# Editing a minibinder against a MaoC-like dehydratase domain

A tryptophan at the end of an exposed strand is the landmark of this site, which continues along that strand and across a neighboring patch of hydrophobic helices. The target is the N-terminal domain of a MaoC-like dehydratase domain-containing protein from Croceicoccus.

Target: MNPSRNAAPPVAGQVLAAGRYAIDDAADERIRRLAKAGPRRGDEAHAGFALALALGGIGVPIRDIFERCGLDFDAGAVLGSCSVDWDRPLTVGHDYAVTATLASLNRKASRRFGAADHLILSFAIDDEDGLCATVRTTTIVPVAKAAA

Starting binder (94 residues): KRRISLRIIEDDDPGFFTAHVIANSDDSYDVLSFMIIVFIILFGYDDDDVEEAKKKLKKKKKKDDDDDEEVFEVKFPPKKVKMPKNFSDFLSSL

Co-folded model of the target and the binder:
Amino acid sequence: MNPSRNAAPPVAGQVLAAGRYAIDDAADERIRRLAKAGPRRGDEAHAGFALALALGGIGVPIRDIFERCGLDFDAGAVLGSCSVDWDRPLTVGHDYAVTATLASLNRKASRRFGAADHLILSFAIDDEDGLCATVRTTTIVPVAKAAA
Amino acid sequence: KRRISLRIIEDDDPGFFTAHVIANSDDSYDVLSFMIIVFIILFGYDDDDVEEAKKKLKKKKKKDDDDDEEVFEVKFPPKKVKMPKNFSDFLSSL
């Protein structure tokens, strides 16, 4: 039940949150089991770990990211798209820095909701040698009074 | 450079959605398991939901104008489209 905070409007390129997560063997095995994946090859973490780090490894709940963008996550946010680009695979046993950045925020007309905010987030996943992967999400957040 | 992407498209049936998963990987097994994790993390699917989604999974023919991509399609039931309230609990639960 948080209002939009009425903080200064977010600016594209703004860092919204950052955190760290070390991928351990048990966590990767658990993700592989949930994903019904085949056996791990060497130390390469499951591909879905990039998404798990992006949304859960930023040091705060994802709801806080929406609030920092002036959006009400509880208004019924839905996923529009999700992508991962790997420059290098993620490795079990490595520690990663995860940084969430606002890519864009635009209000658009919506067939489903009347009007909705389209939030594009970019999550950089870095190790000590630099960028390993980039996760991008588009989330569609209904405008509060549009209750459609 | 490896890429996997998922896009949600409103289906012709009111209240239904279609996901297209597009990958530049030859390993469709990785694409399937990635899609399953997306369902669990982003839509809060349980085991029964995952099994239902797998039954509805279709590998589409490659597009004529994009020969190097593999495309998978699944139609979502109207049951769950909204993102879960708390993704950080997922990582803590591992």

All structures and binding outcomes here are computed, and none is measured.

Initially, the binder's first strand pairs with target G80, C82, V84 and the tryptophan, W86. Its first and third helices cover the helical patch, and its loop around M83 lies by target F73 and V78. Each step edits the best design so far, called the parent. Target residues are labeled as such, and all others are the binder's.

## Step 1: R7L, I8L, V50T

R7L, I8L and V50T together are predicted to be harmless but no real help, so the parent stays. Position 7 only grazes the target strand with either side chain. L8 keeps the backbone hydrogen bond to target G80 while moving its packing to target L79, and T50 brushes target K36. The preserved strand pairing may explain why little changes.

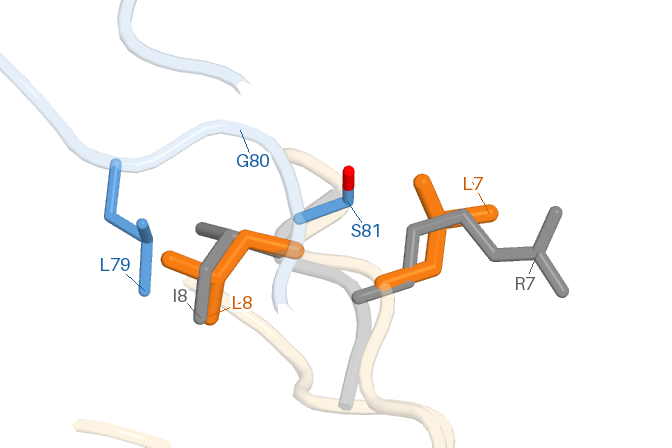
I8L and R7L beside target L79, G80 and S81, with old side chains gray, new ones orange and target residues blue. The close-ups each come from a single predicted structure, whose polar contacts are dashed; only those that persist from model to model count as bonds in the text.

## Step 2: K59E, M83I

With K59E and M83I, the modelled interaction gets weaker, and both are dropped. Position 59 has no lasting target contact either way. M83 packs against target F73 and V78 and makes a backbone hydrogen bond to target A77, whereas I83 retains only F73. A shorter, branched side chain may seat this loop poorly, though the charge reversal could contribute indirectly.

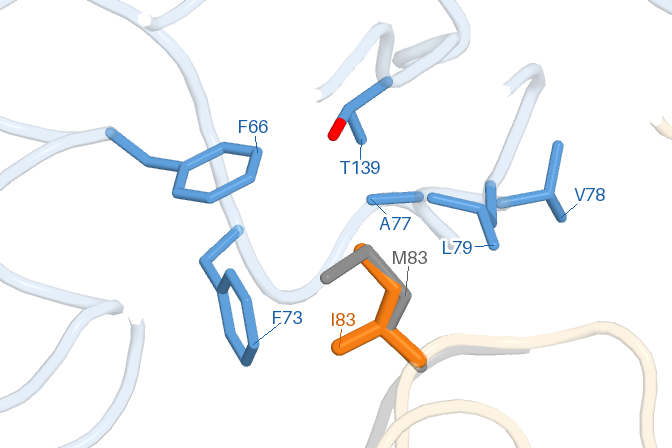
M83I among target F73, A77, V78 and L79.

## Step 3: R7Q, I37A, V81Q

The combination of R7Q, I37A and V81Q is predicted to boost binding and becomes the parent. Q7 settles against target S81, and Q81 adds a hydrogen bond to target R112 while still touching target V78.

A37 gives up isoleucine's packing against target I31, A35 and G48. Nearby, S33 gains a hydrogen bond to the target A35 backbone and F34 reaches target W86. A smaller residue may let the helix sit differently, but no edit can be credited alone.

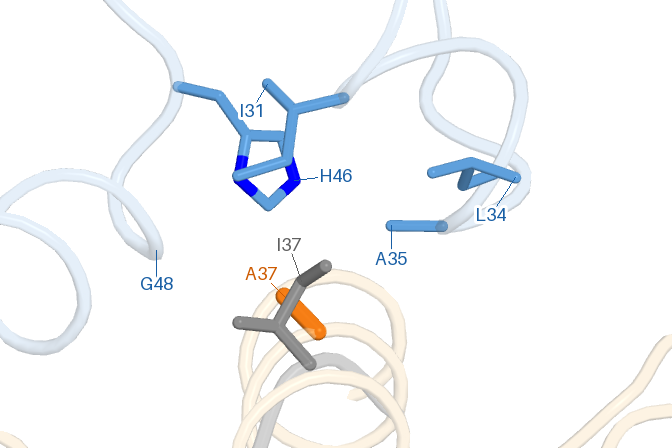
I37A facing target I31, A35, H46 and G48.

## Step 4: K1V, M83W, N86I

K1V, M83W and N86I are predicted to destabilize the complex, leaving the parent in place. V1 loses the salt bridge to target D87, and I86 leaves target P61. W83 keeps target L79 but trades target F73 and V78 for L55, while K85 loses its backbone hydrogen bond to target I62. The bulky ring plausibly displaces the loop.

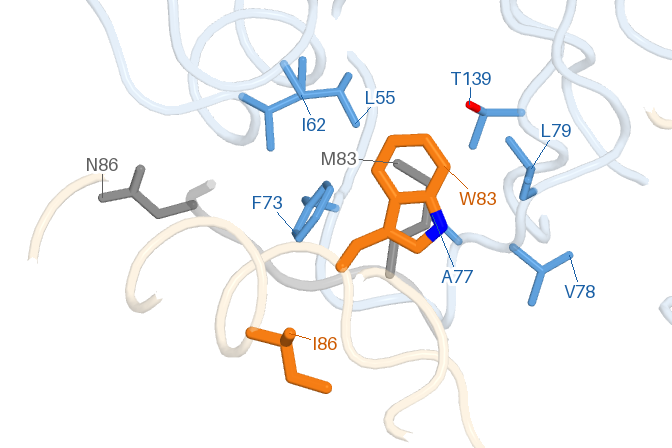
M83W and N86I with target L55, I62, F73, V78 and L79.

## Step 5: D30S, F87N

Making D30S and F87N is predicted to diminish binding, so neither is kept. S30 cannot form aspartate's salt bridge to target R41, and D27 loses its own bridge to that arginine. F87 rests on target L55 and I62, which the small, polar N87 hardly reaches. Either the lost charge pairing or the lost hydrophobic cover could be responsible.

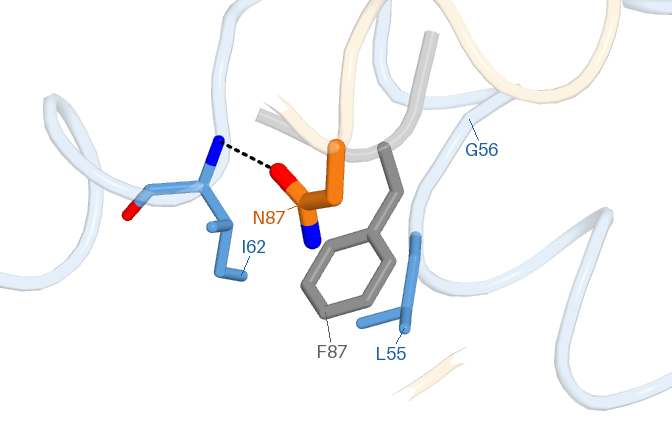
F87N near target L55, G56 and I62.

## Step 6: I8P, F17L, I40Q

The set I8P, F17L and I40Q is predicted to be harmful and is discarded. Proline has no backbone NH to donate, and P8 loses the hydrogen bond to target G80. Q40 abandons the hydrophobic contact with target L34. L17 picks up target L79, but the binder shifts as a whole, perhaps because its strand pairing frays.

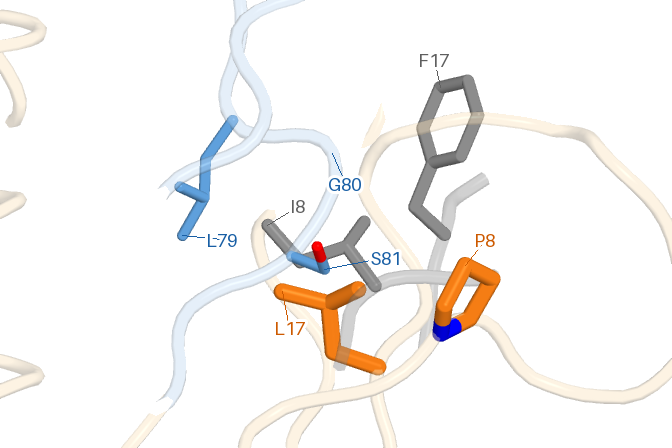
I8P and F17L by target L79, G80 and S81, with the old binder superimposed on the new pose.

## Step 7: K1M, N86D

The modelled interaction gets stronger with K1M and N86D, and both carry forward into a new parent. M1 surrenders the salt bridge to target D87, which suggests that this bridge is dispensable and was not the main problem in step 4. D86 touches target P61 just as asparagine does. Elsewhere E51 gains a salt bridge to target K36, but the edited residues' own contacts do not explain the improvement.

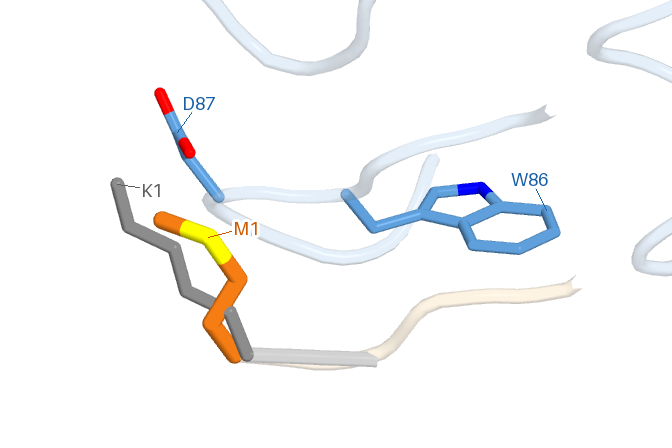
K1M next to target W86 and D87.

## Step 8: S33T, M83I, K85E

S33T, M83I and K85E are predicted to diminish binding sharply, and the parent stands. T33 touches target H46 but lacks serine's hydrogen bonds to it and to the target A35 backbone. I83 packs against target F73, A77 and V78 without the backbone bond to A77. E85 gains a salt bridge to target R63 while losing its backbone bond there. The added charge pair apparently cannot offset these losses.

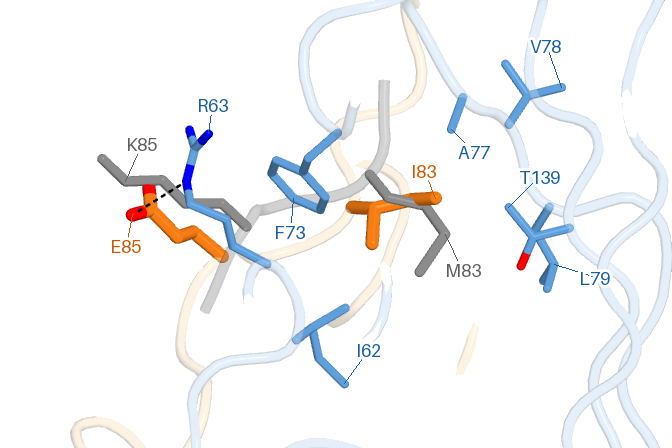
M83I and K85E with target I62, R63, F73, A77 and V78.

## Step 9: I40H, M83I

Pairing I40H with M83I is predicted to be very harmful, so the parent is unchanged. H40 still lies against target L34, although it is more polar. I83 again touches more of the target than methionine does, yet misses the hydrogen bond to target A77. Farther away, E10 loses its salt bridge to target R112, hinting that the disturbance spreads.

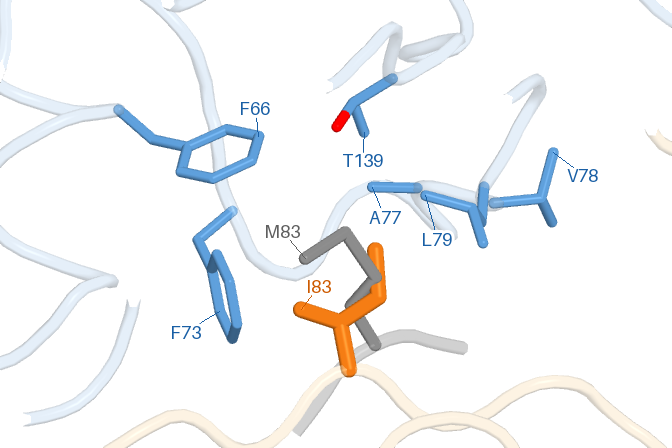
M83I surrounded by target F66, F73, A77 and V78.

## Step 10: M83I, P84Y

Under M83I and P84Y, the modelled interaction gets much weaker, and neither survives. I83 moves from target F73 and A77 to V78 and L79, while Y84 only skims target F73. K85 loses its backbone bonds to target I62 and R63. Replacing the rigid proline along with the methionine probably alters the loop's shape.

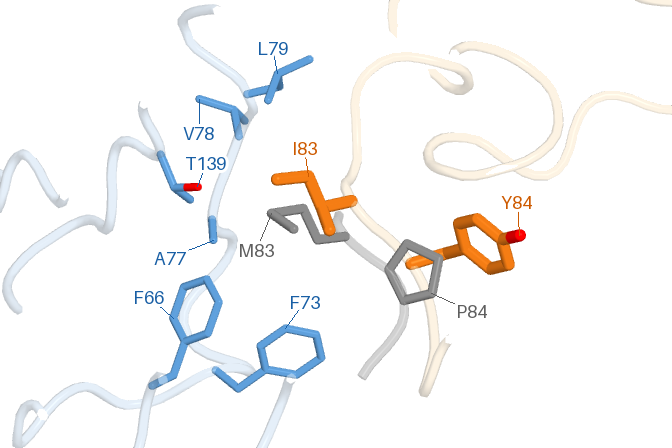
M83I and P84Y near target F73, V78 and L79.

## Step 11: I4N, M83R, F87L

I4N, M83R and F87L are predicted to destabilize the complex severely and are not kept. N4 still touches target W86 but loses the strand hydrogen bond to target V84. R83, a charged residue in a hydrophobic spot, makes no persistent contact. L87 moves from target L55 and I62 to Y21 and G56. The binder shifts, and the blame cannot be divided.

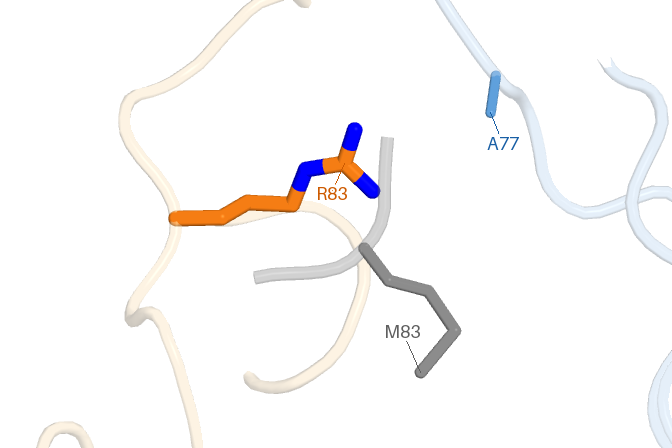
M83R and target A77, with the old binder overlaid on the new pose.

## Step 12: R3E, F90H, L91H

A large drop in binding is predicted for R3E, F90H and L91H, so the parent remains. E3 replaces a salt bridge to target D85 with like charges side by side. H90 loses contact with target A52. H91 gains hydrogen bonds to target Y21 and the A52 backbone but leaves target L53. Charge repulsion and the cost of burying polar rings are both plausible causes.

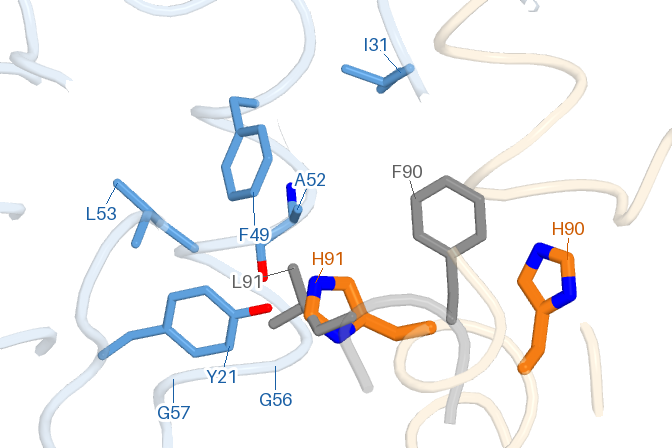
L91H and F90H over target Y21, A52, L53 and G56.

## Step 13: R3N, P84Y

Together, R3N and P84Y are predicted to be strongly harmful and are set aside. N3 swaps the salt bridge for hydrogen bonds to target D85 and the V84 backbone. Y84 packs against target I62, F73 and T139 and hydrogen-bonds to T139. These gains do not account for the result. It may reflect the missing positive charge or lost proline rigidity, and L6 and Q7 also lose packing on the target strand.

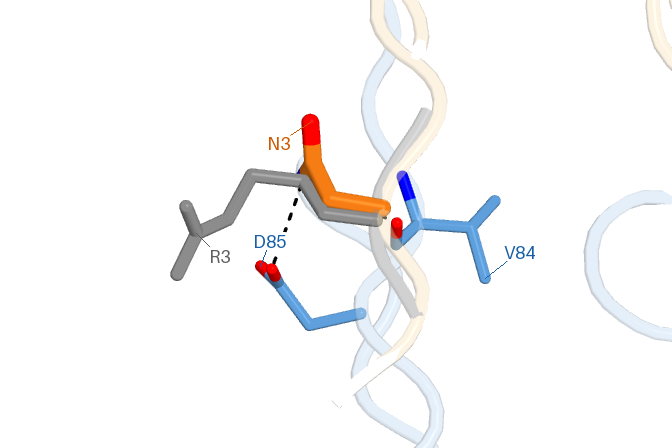
R3N alongside target V84 and D85.

## Step 14: M35L, M83I

M35L with M83I is predicted to diminish binding greatly, and the parent holds. Position 35 has no stable target contact before or after. I83 packs against target F73, V78 and L79, once more without the backbone bond to target A77. That recurring loss makes M83I the likelier cause, although it is never tested alone.

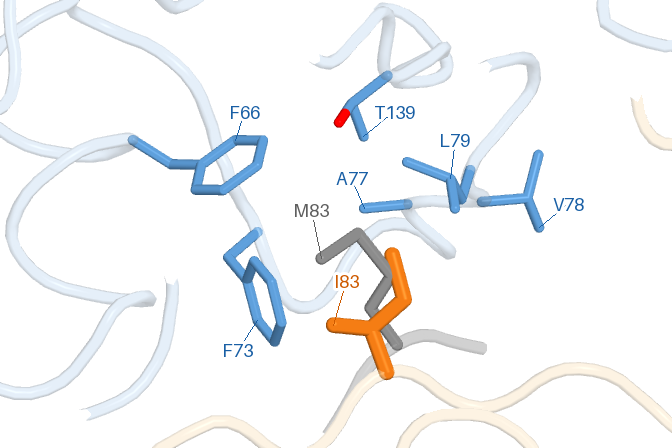
M83I against target F73, A77, V78 and L79.

## Step 15: L6I, Q7E, S88A

The modelled interaction becomes far weaker with L6I, Q7E and S88A, which are rejected. I6 keeps both its packing and its backbone bond with target C82, and position 88 stays marginal at target G56. E7 slips away from target S81. These local changes seem too small for the outcome, but M83 and K85 also lose their backbone bonds to target A77 and R63.

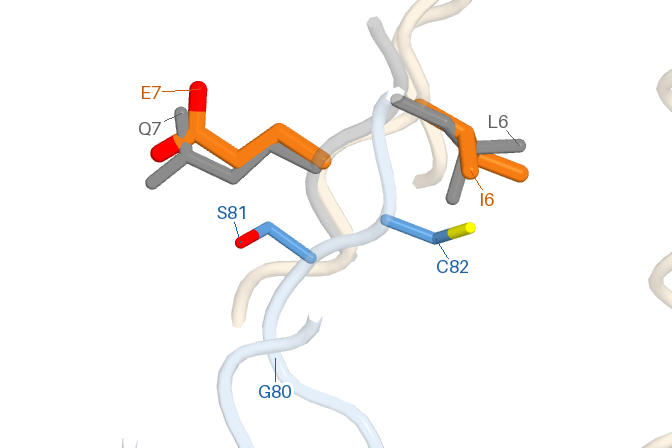
L6I and Q7E along target G80, S81 and C82.

## The resulting design

The best design is the parent from step 7, carrying K1M, R7Q, I37A, V81Q and N86D. Its interface is modelled with confidence, and it is predicted to bind far better than the start.

Final binder: MRRISLQIIEDDDPGFFTAHVIANSDDSYDVLSFMIAVFIILFGYDDDDVEEAKKKLKKKKKKDDDDDEEVFEVKFPPKKQKMPKDFSDFLSSL

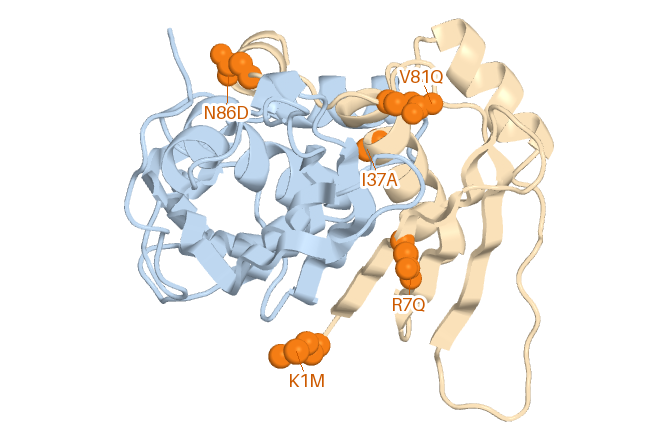
The final complex, with the target pale blue, the binder pale orange and side chains that differ from the start as orange spheres.

## What this target wants

Because edits come in groups, these preferences are inferences. The predictions favor an intact binder strand, with R2, I4, L6 and I8 pairing with target W86, V84, C82 and G80. They favor a positive residue at binder position 3 opposite target D85, glutamine at 7, and acidic residues at 27 and 30 facing target R41.

On the helices, they favor hydrophobic F34, I40, F87, F90 and L91, with serine hydrogen-bonding at 33 and room for alanine at 37. In the loop, they favor M83, P84 and K85, which hold backbone bonds to target A77, I62 and R63. Every design with isoleucine, tryptophan or arginine at 83 is predicted to bind less well.

The predictions argue against proline in the pairing strand, polar replacements on the hydrophobic patch, and side-chain contacts gained at the expense of backbone hydrogen bonds.